Student: This site mixes acidic and basic side chains with greasy patches, many of them on loops. How does one small protein satisfy all that? The target is 2-amino-4-hydroxy-6-hydroxymethyldihydropteridine pyrophosphokinase from Puniceicoccales.

Target sequence: MSLKNAYIALGSNLGDRMSHLRASLNELEMSGKIRIEAVSPVYNNPAVGLGNVPDFLNAVACVQTSLSPQELLRRCLSVEAVLGRVRTGQPASRTIDLDLLLYEDVQLDTPSLQLPHPRIEQRDFVARPLMDIAPGLLISGKLIESILSAIPAGRMSLWAETLR

Starting 87-residue minibinder: MRTREELLEELKEAMLEVVEGAKEEGVEQFEPRDFRGYVRYLESGDEDFDDLVDLAFLFSRYIDRVRRITTLDEAVEEFEEFIEEER

In silico complex, binder last:
């Protein structure tokens, strides 16, 4: 039984965003098969061109897990579904995004899962938090610093609260 | 309660708003996260909220599988294919 490192992006833009991010981390750990090893700073990140949309809070977590890449993806999807569904007579809401970014040095390109995540090189809200918790990380042979420097600067700002 | 066709038409309108917003800011690439966030915002407080957000989520994953770099025009083309498959 071998523990594997993986990276998961977290995002929330509706309601109590910090509470949703914290709940997702707790829910990921509930099975005992995932341990949160590190969590990046939280960033506030405006949506592009949509002025009335609430800003995202974004972070990245490094986890250790005994789950396979596909099992970890299914766990992320399950957490998104559970946290988004409340059957109490109030509207249910999907309030969290969990994206599997990396799983060790695994390369996958299947209909259900691509690793490394295909959009890491486009997203400052993924690359900056990755740089924060894993300086020196190589993604398909590229340093995370080089990846981040090639992404046009956005309007992210550091959020005052931390997750852990 | 909205029908599936009505949900798909609302999703189309949301997609076009995201694309136009990106164009106004000079952004060339479609970001599926912004689409999901916009749909969440539009449908907060609605009993059909999960269904519309679920469709936006499915489209986002469809786009991630198809292309690493997706222009705004490509995203619209892929959205039309997605809509036909979800009917």

Tutor: We can compare each variant with the working design, the best so far. All structures and binding effects here are computed predictions, with no experimental measurements behind them.

Student: What does S44→E do to the binder?

Tutor: It makes it far less likely to bind, by the model. Loop residue S44 rests against target L14, and the variant has no reliable placement. A larger, charged side chain may sit poorly beside leucine.

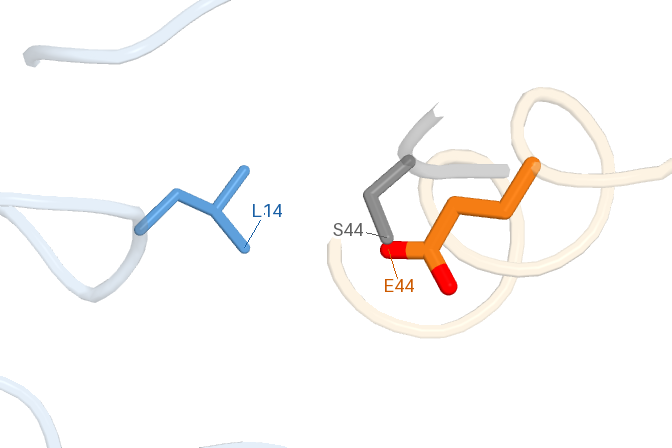
S44→E near target L14, with the old side chain gray, the new one orange and target residues blue. These views use one predicted model apiece and draw its polar contacts as dashes; only those that persist from model to model count as bonds in the text.

Student: And S44→E with R67→G and I69→P?

Tutor: Predicted binding is again far less likely. Originally, the backbone of loop residue R67 hydrogen-bonds to target R119, and I69 meets target Q122. The variant finds no dependable position, but S44→E alone does that, so we learn little about the other mutations.

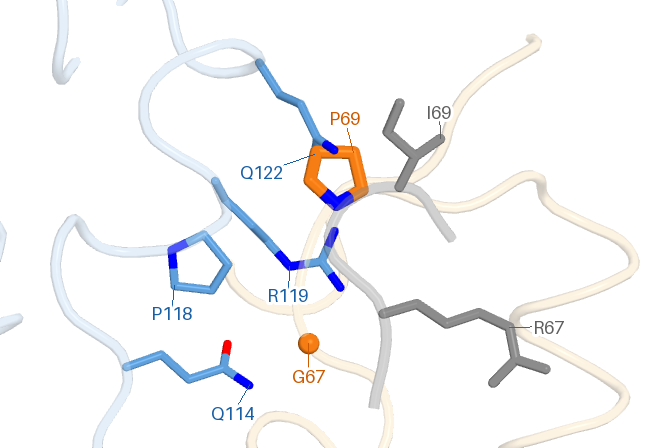
R67→G and I69→P, overlaid on the earlier pose, near target P118, R119 and Q122.

Student: What about R33→Q in helix 2?

Tutor: This variant is more likely to bind, by the model, and becomes the working design. Like arginine, glutamine lies against target F56 and F125 and hydrogen-bonds to N58. Those unchanged contacts don't explain the gain, though a neutral side chain may be cheaper to bury.

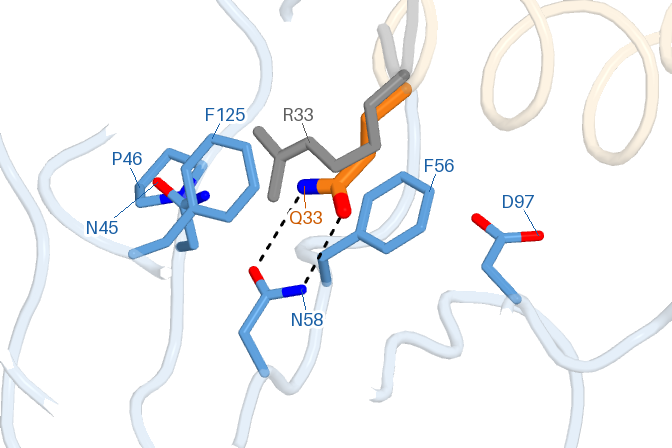
R33→Q among target F56, N58 and F125.

Student: Suppose we combine V18→L, D54→E and F57→L.

Tutor: Binding becomes much less likely in the model. V18 in helix 1 grazes target L50. In helix 3, D54 forms a salt bridge with target R94, and F57 leans on target E80 and R94. The variant cannot be placed reliably, and no single mutation can be blamed.

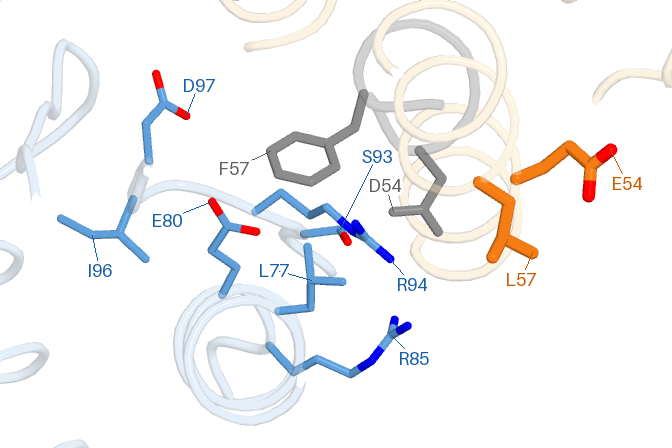
F57→L and D54→E, overlaid on the earlier pose, near target E80 and R94.

Student: How about G37→A, F57→K and R68→E?

Tutor: The model makes that far less likely to bind, with no trustworthy arrangement. Besides F57's contacts, backbone hydrogen bonds are at stake, from G37 to target N13 and from R68 to target R119. Alanine might crowd helix 2's close approach, but its effect isn't isolated.

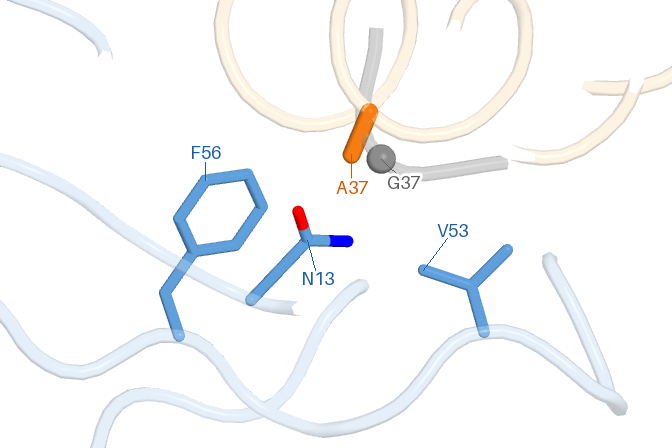
G37→A near target N13, V53 and F56.

Student: And F57→K alone?

Tutor: It is more likely to bind, by the model, and we keep it. Where phenylalanine leaned on target E80 and R94, lysine forms salt bridges with target E80, D97 and D99, apparently suiting this acidic cluster. Binder D64 also gains target H117 and R123, although binder R40 loses N13 and L14. This points to G37→A, R68→E or both as the previous variant's problem.

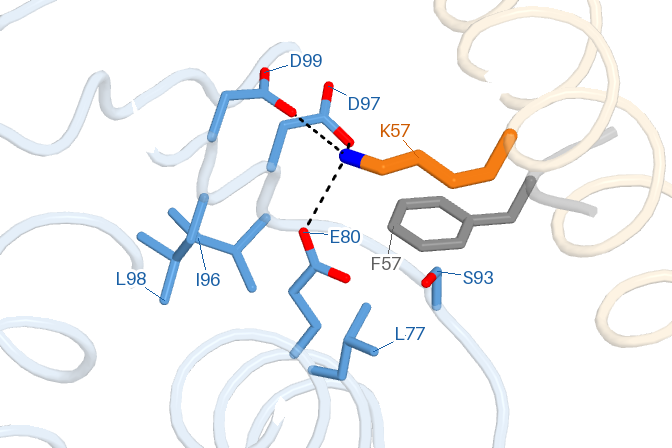
F57→K near target E80, D97 and D99.

Student: What happens with R61→I, one helical turn along?

Tutor: The modelled chance of binding falls steeply. R61 only brushes target L77 and E80, and isoleucine makes no lasting contact. Despite gains elsewhere, binder D64 loses target H117 and R123, and binder R65 its hydrogen bond to target P111. Arginine may help position this stretch.

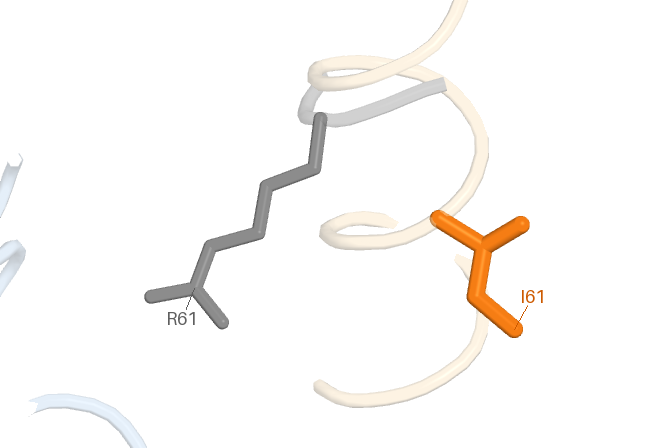
R61→I, with the old binder overlaid on the new pose and no target residue close enough to draw.

Student: And R68→H?

Tutor: It is far less likely to bind, by the model. In this working design, loop residue R68 pairs with target E121. Histidine is shorter and mostly neutral, which may explain why the variant has no convincing placement.

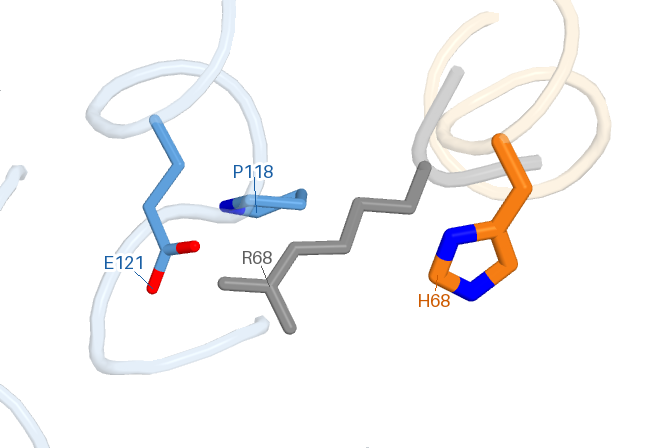
R68→H near target P118 and E121.

Student: What of F49→E, D50→N and I83→V together?

Tutor: They leave predicted binding much less likely, and the complex uncertain. In helix 3, F49 covers target L14 and D50 pairs with target R94, while I83 in helix 4 has no regular target partner. Putting charge against leucine is a plausible culprit, though unproven.

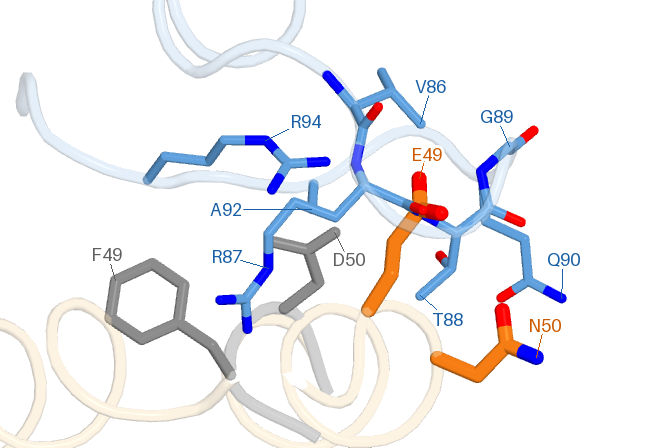
D50→N and F49→E, overlaid on the earlier pose, near target A92 and R94.

Student: How do E31→D, F49→Y and T70→L fare?

Tutor: That variant is less likely to bind, by the model. D31 retains the salt bridge to target R123 and contact with F125. However, Y49 gives up target L14, and L70 lacks the hydroxyl that can hydrogen-bond to target R119. Either loss could matter.

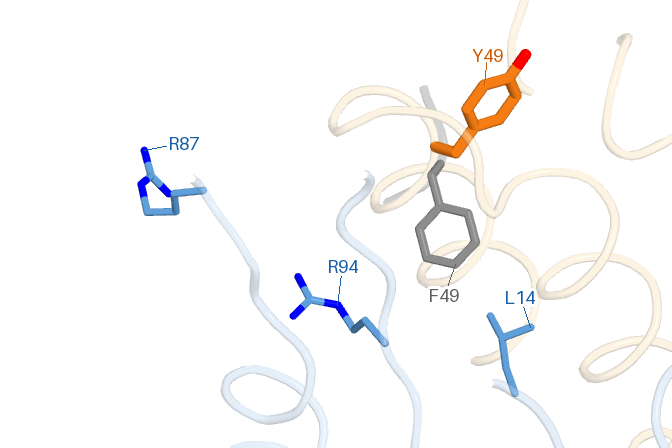
F49→Y near target L14, R87 and R94.

Student: What about K57→P?

Tutor: Binding is predicted to be far less likely, with no credible placement. Proline removes the charge that engages target E80, D97 and D99, and probably distorts helix 3 too.

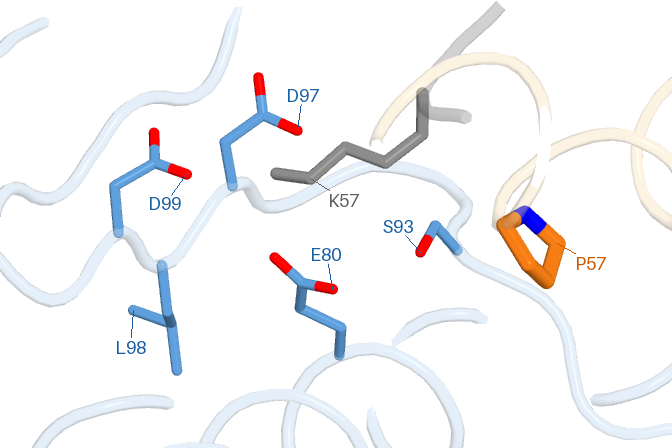
K57→P, overlaid on the earlier pose, near target E80, D97 and D99.

Student: And R67→Q?

Tutor: By the model, it is much less likely to bind. R67 skims target R119 and glutamine skims P118, which explains little. The cost may be indirect, since binder R68 loses target E121, binder T70 its bond to R119, and binder D50 its packing against R94.

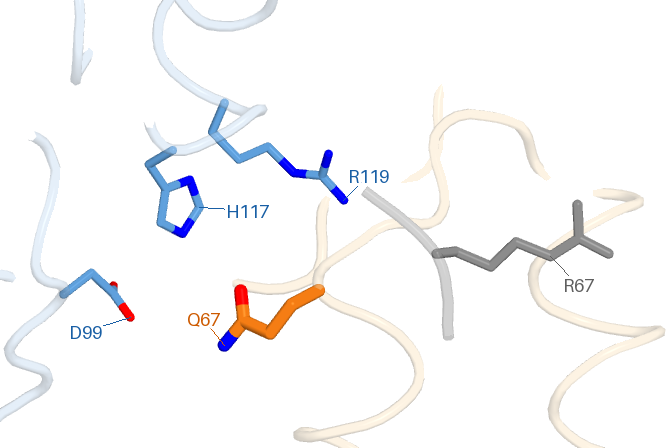
R67→Q, with the old binder overlaid on the new pose, near target H117 and R119.

Student: What does V53→Q do?

Tutor: It sharply lowers the predicted likelihood of binding. V53 in helix 3 nestles against target R94, while the variant's position is unresolved. A compact nonpolar group may fit there better than a longer polar one.

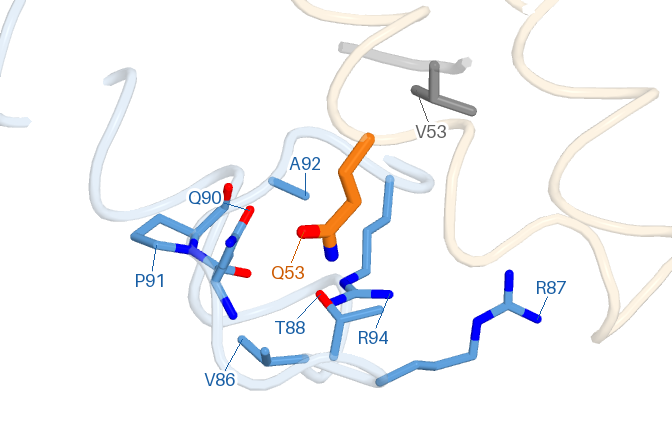
V53→Q, overlaid on the earlier pose, near target A92 and R94.

Student: Suppose we make D50→N, I69→P and A75→V.

Tutor: The result is more likely to bind, by the model, and all three carry forward. N50 trades the salt bridge with target R94 for hydrogen bonds to the backbone of A92 and R94. P69 sits against target Q122, which isoleucine only grazed, and may stiffen its loop. Position 75, in helix 4, has no steady target contact either way. Binder R67 gains target P118, while R68 loses E121. Credit cannot be divided, but D50→N and I69→P are evidently tolerable here despite their earlier combinations.

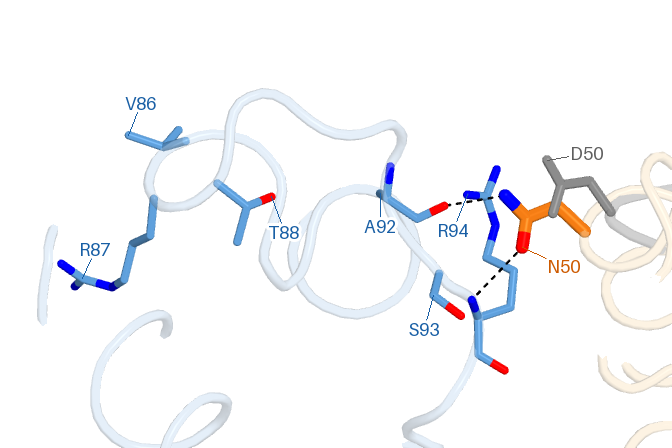
D50→N near target A92, S93 and R94.

Student: What about E31→D, P32→I and R68→Q?

Tutor: Modelled binding becomes far less likely. D31 keeps target F125 but this time loses the R123 salt bridge, while position 32 stays marginal to R123. Q68 touches target P118 instead of hydrogen-bonding through its backbone to R119. Binder E25 also loses target R155, so several causes are possible.

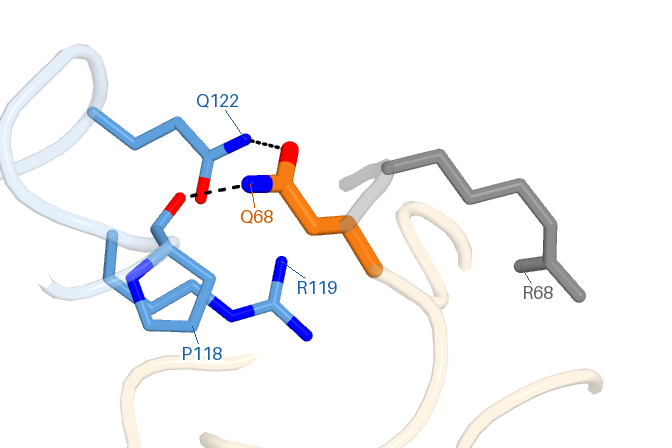
R68→Q near target P118, R119 and Q122.

Student: And D64→T in helix 3?

Tutor: It is far less likely to bind, by the model. D64 lies against target H117 and bridges to both R119 and R123. Threonine holds none of these and the binder shifts, suggesting that the negative charge is an anchor.

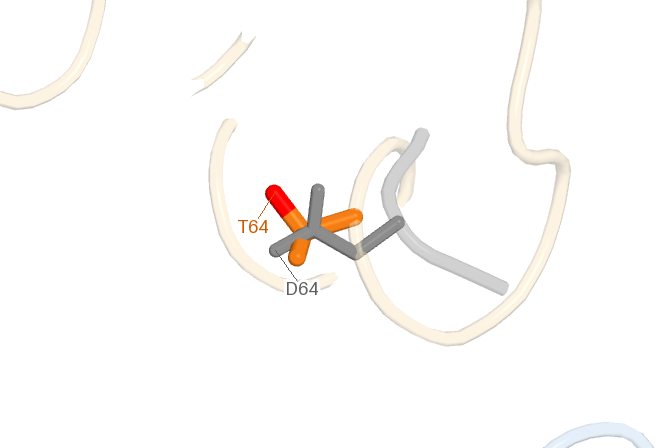
D64→T, with the old binder overlaid on the new pose and no target residue close enough to draw.

Student: How about Y41→E, F49→W and R61→Y?

Tutor: The prediction is that binding is much less likely. In helix 2, E41 keeps target V53 and P54 but loses N52. W49 keeps target L14 and exchanges R94 for A92 and S93. Y61 meets target L77 in place of a salt bridge to E80, and binder N50 loses target R94. The individual contributions are unknown.

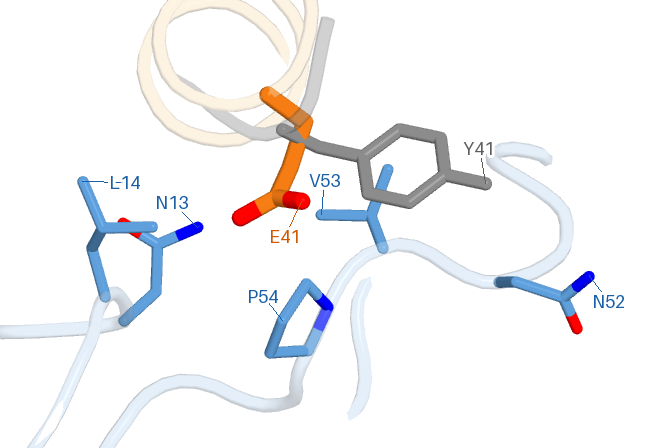
Y41→E near target N52, V53 and P54.

Student: Which design comes out best?

Tutor: The one carrying R33→Q, D50→N, F57→K, I69→P and A75→V. It is far more likely to bind than the start, by the model, and its predicted interface is confident.

Its sequence: MRTREELLEELKEAMLEVVEGAKEEGVEQFEPQDFRGYVRYLESGDEDFNDLVDLAKLFSRYIDRVRRPTTLDEVVEEFEEFIEEER

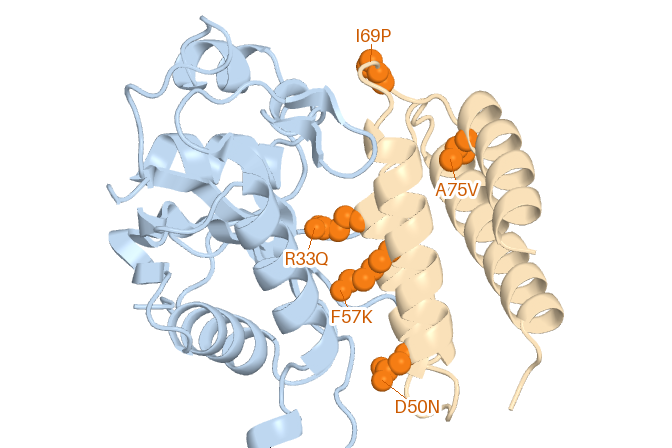
The final complex, with the target pale blue, the binder pale orange and side chains that differ from the start as orange spheres.

Student: So what does this target want?

Tutor: The predictions favor matching charge locally: binder K57 and R61 at the acidic patch around target E80, and D64 against target R119 and R123. They favor neutral Q33 beside target F56 and F125, small S44 by target L14, compact V53 against target R94, and arginines at binder positions 67 and 68.

With less direct evidence, they favor F49 over target L14, Y41 along the loop at target V53, G37 near target N13, N50 bonding to backbone at target R94, and P69 against target Q122. They disfavor charge beside target L14, proline at binder position 57, and replacing a residue such as R61 or R67 merely because its own contacts look slight.